# Mutating a minibinder against a Marinifilaceae zinc-binding protein

The target is a zinc-binding protein from Marinifilaceae, or possibly one domain of it.

Target sequence: MENKSCTCGSDANKIVMACSGAADVGLISDKVARALKLSGERNMSCLALVGAGIEKSIEGFRTKDLLVIDGCPMACGKKMMEERKIENYKHLVITEQGFKKGESPATDENVKKIFDIAVANY

Starting binder sequence: GPVDVEKYSEKELVELLYEIASKGDTEKFESIRKRMLSSKSERKRRLARAIGAYLYIKGETHVKKIFKEIGVEKKAEEFMEALKKLQ

A model of the two together, with the target as the first chain:
Amino acid sequence: MENKSCTCGSDANKIVMACSGAADVGLISDKVARALKLSGERNMSCLALVGAGIEKSIEGFRTKDLLVIDGCPMACGKKMMEERKIENYKHLVITEQGFKKGESPATDENVKKIFDIAVANY
Amino acid sequence: GPVDVEKYSEKELVELLYEIASKGDTEKFESIRKRMLSSKSERKRRLARAIGAYLYIKGETHVKKIFKEIGVEKKAEEFMEALKKLQ
């Protein structure tokens, strides 16, 4: 069996996945993804499913409206999409939004700024 | 019994949620908001998401925008004040 739809009543087609690396911008990425889920803007899925090659999940993601959030230019989330040939995704890189790794604490204000960008432009 | 959000107008849902928030009943508030997220009405879904933005990242502008579109702009500040009681 599986729970094919999100439990929060969000649009099951809209999914966010965040690469929450150790840096401050990674924490912002994770907090934004969580806020998108809790507000109901998107469902949240585990990026590790893609990285680990979980075929059932990967096939399910190919038809979804995906938002992948990376904290920095290493873009691990993007690389995972490319490795698994998941092509239809939107990519938000926090350091491209005026934030600097190591100088961007995950304050409520910084999380709100990225949240607003994700809702307005993505 | 459970609230059928499809039988309420957006204005009626704002009033209902205001009353529930004023009582601090977080479980009932979120139960109704979650049902609104699954509504067939796009406007009800957007209302639920805007309220969520306030609850989880203090996104005041989201509430003000949807309240203006619904025609209840003057109620936005009072509504957001009531939301503070859910925490």

Every structure and effect described here comes from computer prediction, not measurement.

## Round 1

Binder residue I57, in helix 3, rests against the target's K112 and F115. What does I to A at position 57 do?

The modelled interaction gets much stronger, and the mutation is carried forward. A57 keeps the contact with F115 and lets go of K112, while the binder's Y56 now reaches target A35 and its K58 reaches target D108. The smaller side chain probably lets this stretch of the binder settle closer.

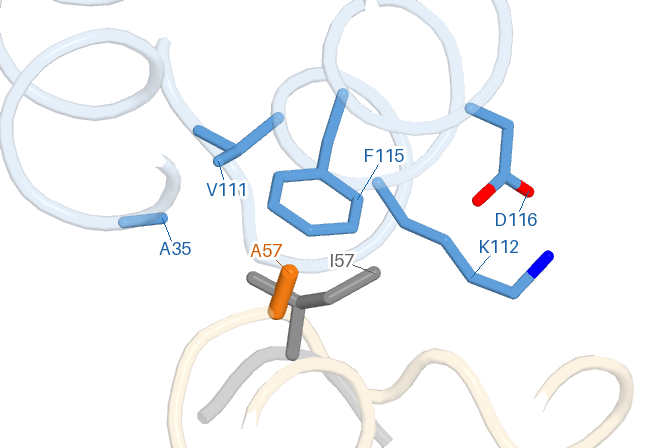
I to A at position 57, with the old side chain gray, the new one orange and target residues, including K112 and F115, blue. The close-ups each come from a single predicted structure, whose polar contacts are dashed; some don't hold up in repeat predictions, and the text doesn't count them.

## Round 2

In the best design so far, A57 touches the target's F115. How does A to T at position 57 compare?

It weakens the modelled interaction, so alanine stays. T57 touches both K112 and F115, as isoleucine does, and the binder's K58 loses target D108. A branched side chain here seems to prop the surfaces apart.

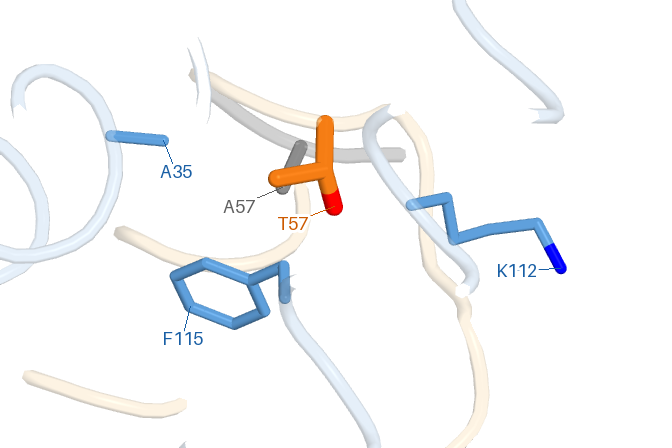
A to T at position 57, beside target residues A35, K112 and F115.

## Round 3

K58, in a binder loop, lies against the target's D108. What follows from K to Q at position 58?

The modelled interaction is about the same, and lysine is retained. Q58 still meets D108 and also touches target K112. This suggests that a positive charge here is not essential in this design.

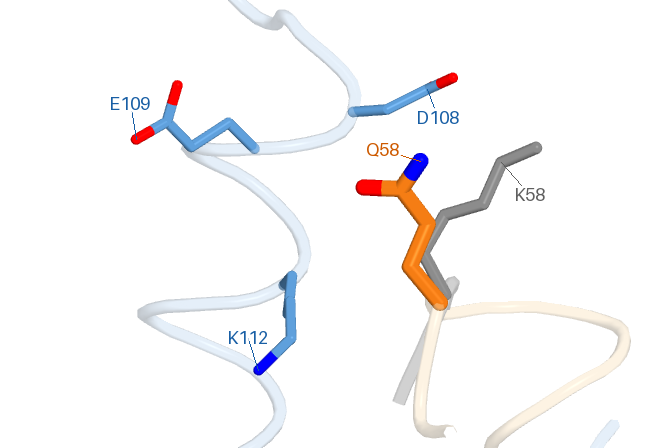
K to Q at position 58, with target residues D108, E109 and K112.

## Round 4

Next along the binder loop, G59 only grazes the target's K112. What is the effect of G to N at position 59?

The modelled interaction becomes much weaker, and the mutation is dropped. N59 forms a hydrogen bond to target D116, but the binder's H62 loses its own bond to that residue. Asparagine may displace a better partner, or fit poorly in the loop.

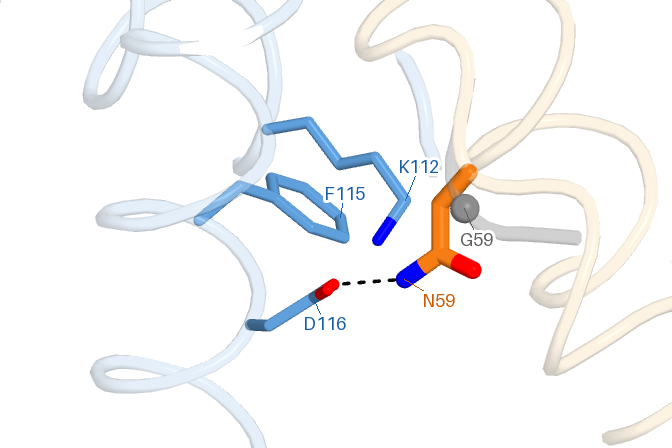
G to N at position 59, near target residues K112, F115 and D116.

## Round 5

R49, in the binder's helix 3, lies across the target's G40 and E41 and forms a salt bridge with E41. How does R to H at position 49 fare?

A much weaker modelled interaction results, so arginine stays. H49 touches the same residues, but the salt bridge is gone. Histidine is shorter and mostly uncharged at neutral pH, which probably makes it a poor partner for the glutamate.

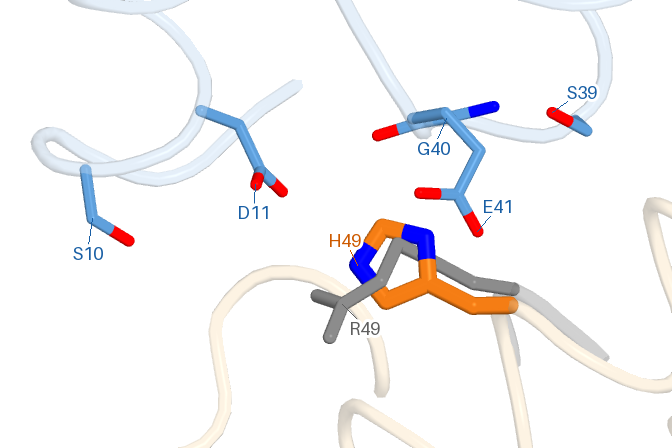
R to H at position 49, with target residues including G40 and E41.

## Round 6

The binder's A48, also in helix 3, makes only marginal contact with target S39. What happens with A to Y at position 48?

The modelled interaction weakens sharply, and alanine is kept. Y48 merely brushes the target's L38, S39 and G40. Meanwhile, binder R33 loses its hydrogen bonds to the backbone of L38 and S39, and binder L37 comes away from G40. The large ring appears to crowd out its neighbours while adding little itself.

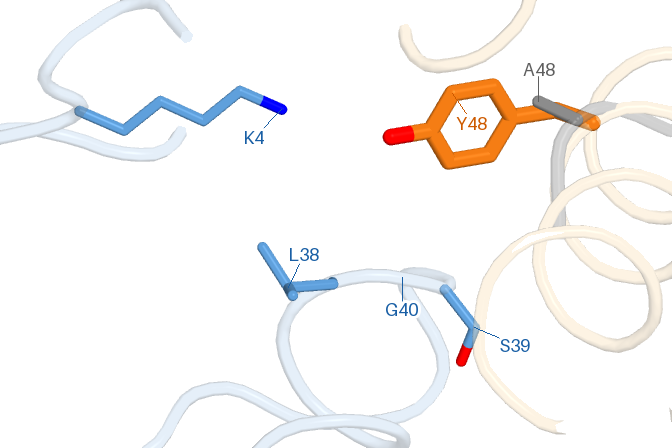
A to Y at position 48, alongside target residues L38, S39 and G40.

## Round 7

In the best design so far, L37 of helix 2 sits against the target's G40. What does L to S at position 37 bring?

The modelled interaction gets weaker, so leucine remains. S37 touches target G9 and hydrogen bonds to its backbone, but no longer reaches G40. The new bond apparently does not make up for leucine's nonpolar cover of the G40 loop.

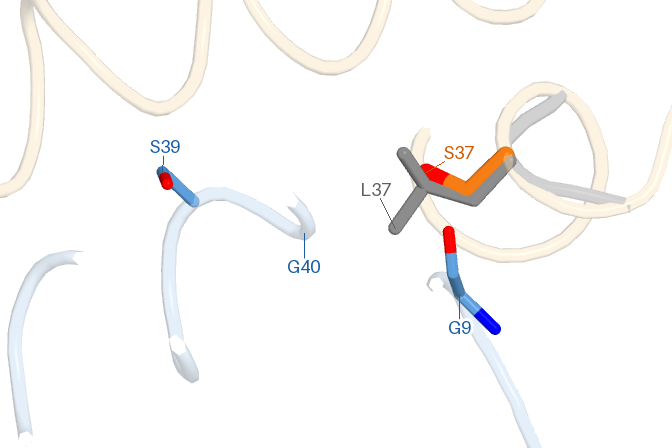
L to S at position 37, with target residues G9, S39 and G40.

## Round 8

Back in helix 3, the binder's A57 meets the target's F115. How does the design respond to A to F at position 57?

Its modelled interaction is far weaker, and the mutation is discarded. The prediction cannot place this variant reliably, so its contacts are unknown. Together with the isoleucine and threonine results, the outcome suggests that there is little room for anything larger than alanine.

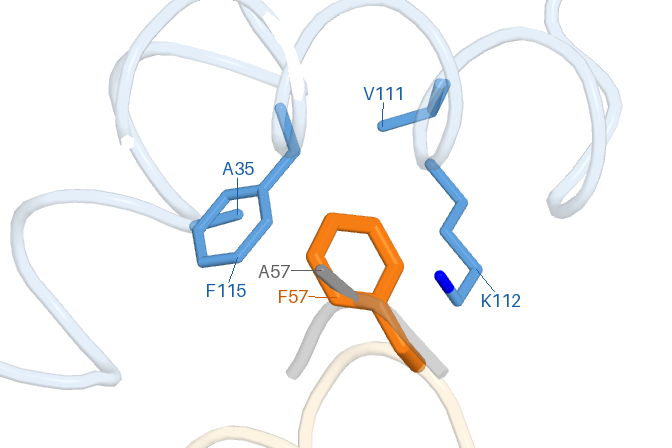
A to F at position 57, shown with target residues A35, V111, K112 and F115.

## Round 9

R45, in the binder's helix 3, just skims the target's S10. What comes of R to Y at position 45?

This greatly weakens the modelled interaction and is not kept. Y45 makes only glancing contact with the target's S10, D11 and G40, and binder R49 loses its contact with G40. The ring may disturb R49, and losing a positive charge near the acidic D11 could also matter.

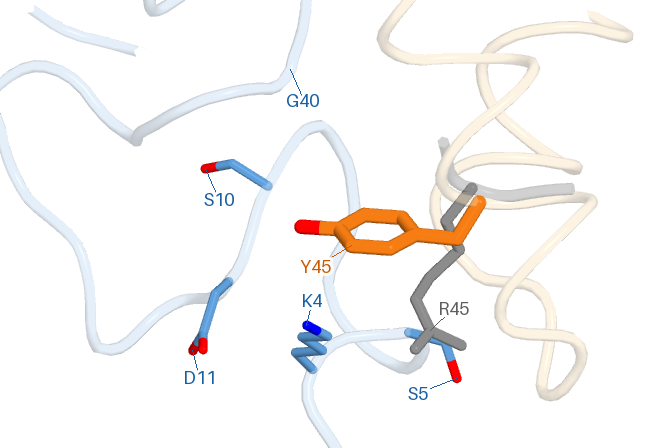
R to Y at position 45, near target residues including S10, D11 and G40.

## Round 10

From helix 2, the binder's R33 hydrogen bonds to the backbone of the target's L38 and S39. What does R to K at position 33 do?

The modelled interaction gets much weaker, so arginine stays. K33 scarcely reaches L38, and the hydrogen bonds disappear. Lysine preserves the charge, so the likely requirement is arginine's longer reach and its broad guanidinium group, which can donate to neighbouring backbone carbonyls at once.

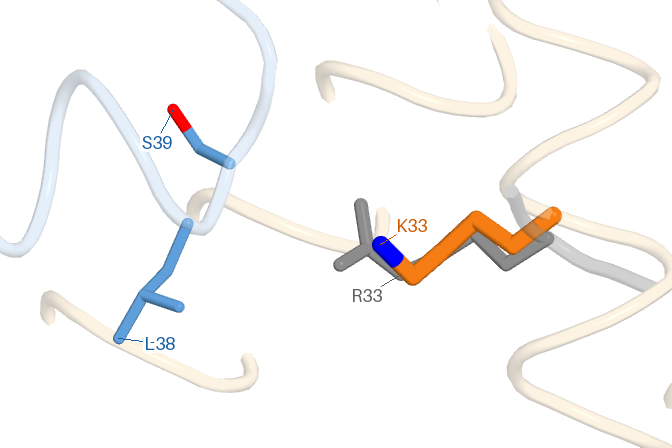
R to K at position 33, beside target residues L38 and S39.

## Round 11

The best design so far still has R45, in faint contact with target S10. How does R to E at position 45 turn out?

The modelled interaction is weaker, and the mutation is set aside. E45 lightly brushes the target's S10 and D11, so direct contacts explain little. Repulsion from D11 is plausible, and both replacements tried here remove a positive charge near that aspartate.

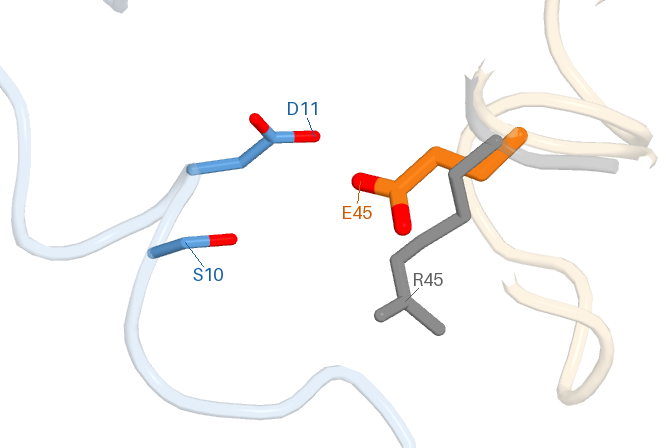
R to E at position 45, with target residues S10 and D11.

## Round 12

A53, in the binder's helix 3, nestles against the target's F115. What is the result of A to S at position 53?

A weaker modelled interaction follows, and alanine is retained. S53 still touches F115, so no lost contact accounts for the change. A polar hydroxyl is probably less suited than a plain methyl group to this aromatic surface.

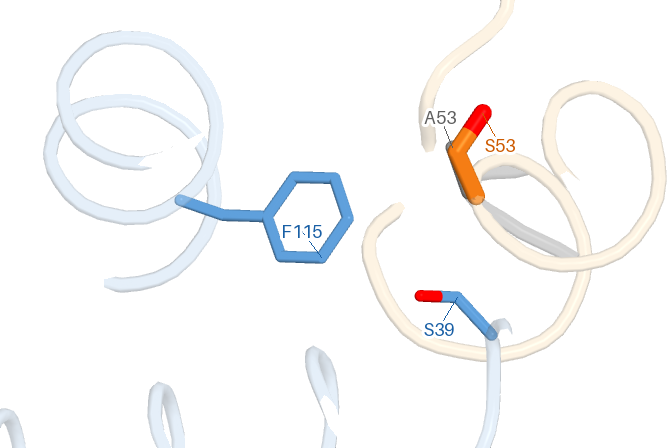
A to S at position 53, near target residues S39 and F115.

## Round 13

In helix 2, the binder's L37 covers target G40. What happens with L to M at position 37?

The modelled interaction weakens, leaving leucine in place. M37 keeps G40 and adds target G9, so the contacts alone do not explain the loss. Since serine also falls short, leucine's branched, nonpolar shape may fit better than either a small polar group or a flexible chain.

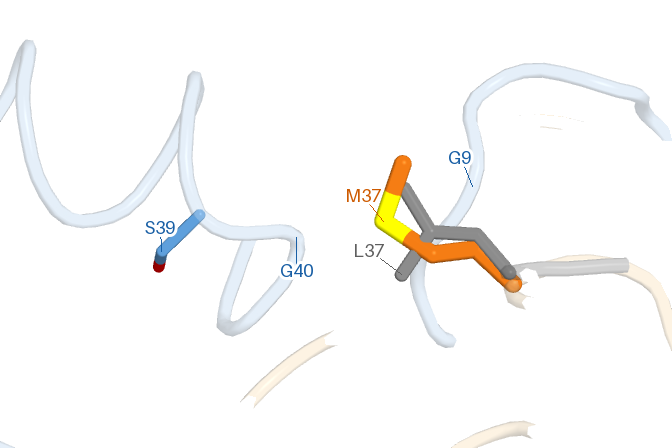
L to M at position 37, alongside target residues G9, S39 and G40.

## Round 14

G52, in the binder's helix 3, is only just in contact with target S39. What follows from G to T at position 52?

The modelled interaction becomes far weaker, and glycine stays. No dependable bound arrangement is predicted for the variant. The helix probably passes so close to the target here that an added side chain collides with it.

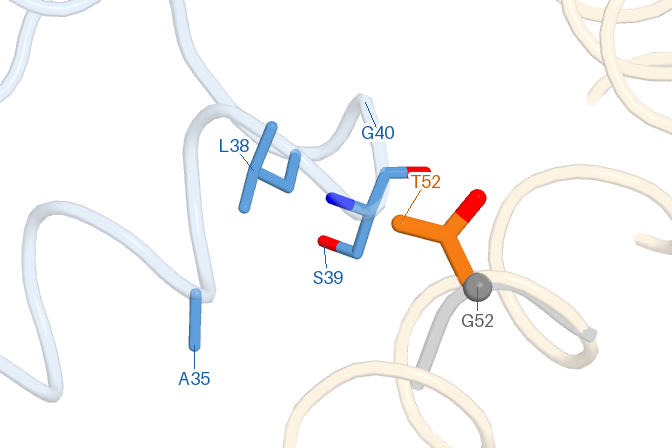
G to T at position 52, overlaid on the earlier design's pose, with target residues A35, L38, S39 and G40.

## Round 15

The binder's loop residue G59 still makes only slight contact with target K112. How does G to S at position 59 fare?

The modelled interaction gets stronger, and S59 joins A57 in the best design so far. S59 hydrogen bonds to target D116, and binder H62 keeps its own bond there. Elsewhere, binder S38 gains a hydrogen bond to the backbone of target T7, and binder K58 forms a salt bridge with target D108. Unlike asparagine, serine seems small enough to share D116 with the histidine.

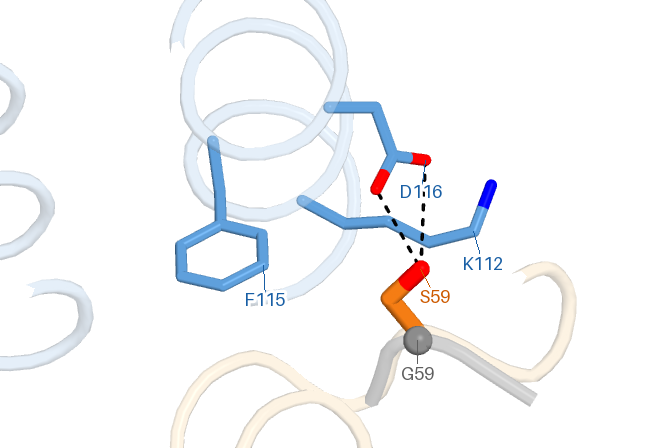
G to S at position 59, beside target residues K112, F115 and D116.

## Round 16

In helix 3 of the updated binder, G52 grazes the target's S39. What does G to E at position 52 do?

It leaves the modelled interaction much weaker and is not adopted. As with threonine, the variant's placement is too uncertain to read contacts from. That both a neutral and a charged side chain fare badly points to a lack of space as the likely cause.

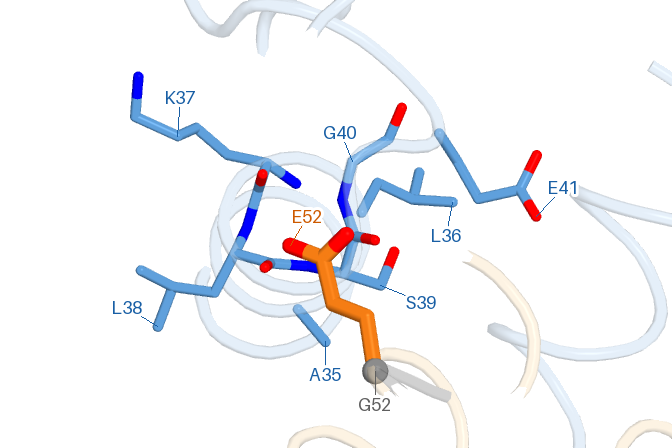
G to E at position 52, overlaid on the earlier design's pose, with target residues A35 through E41.

## Round 17

V3, in a loop near the start of the binder, has no consistent contact with the target. What is the effect of V to I at position 3?

The modelled interaction is essentially unchanged, and valine is kept. I3 has no consistent target contact either, which probably explains the result. The bond from binder S38 to target T7 and the salt bridge from binder K58 to target D108 both drop out, hinting that they contribute little.

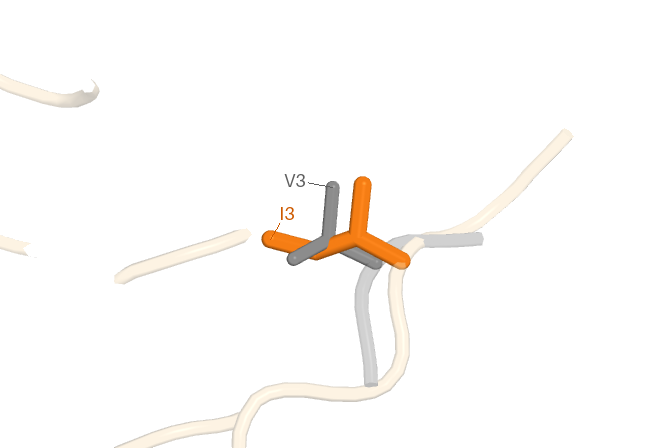
V to I at position 3, with no target residue close enough to be drawn.

## The best design and what the predictions favor

The best design overall comes from round 15 and combines I to A at position 57 with G to S at position 59. Its modelled interaction is much stronger than that of the starting binder, and its interface is predicted with confidence.

Final binder sequence: GPVDVEKYSEKELVELLYEIASKGDTEKFESIRKRMLSSKSERKRRLARAIGAYLYAKSETHVKKIFKEIGVEKKAEEFMEALKKLQ

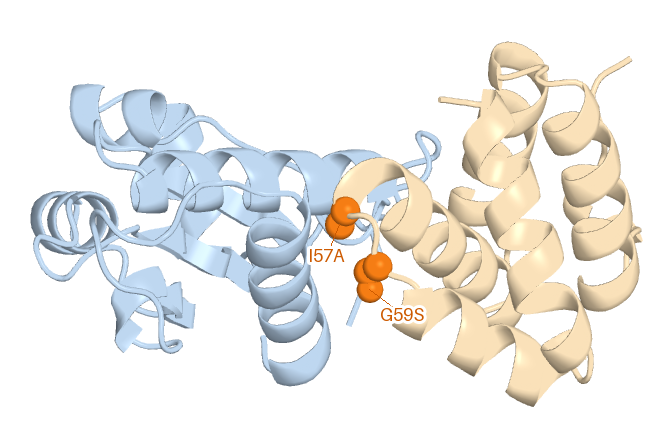
The whole final complex, with the target pale blue, the binder pale orange and the changed side chains, A57 and S59, as orange spheres.

Along the target's L38 to E41, the predictions favor arginine at binder positions 33 and 49, the first to hydrogen bond with the backbone of L38 and S39, the second to pair with E41. Leucine is preferred at binder position 37, over target G9 and G40, and arginine at position 45 despite its faint contact. The binder's K34 and S38 meet the target's T7 to G9 loop, and its Y56 lies on target A35 and L38, though no round tests these positions.

Against the target's F115, the predictions favor small, nonpolar alanines at binder positions 53 and 57. Target D116 is best served by serine at binder position 59 together with the binder's H62. Position 58, facing target D108, accepts lysine or glutamine where the two are compared.

The changes to avoid, by these predictions, are a side chain in place of the binder's G52, bulk at position 48 or 57, a hydroxyl at position 53, and replacement of the arginines at 33, 45 or 49. A new hydrogen bond is also a doubtful gain when it costs an existing contact, as with asparagine at position 59 or serine at position 37.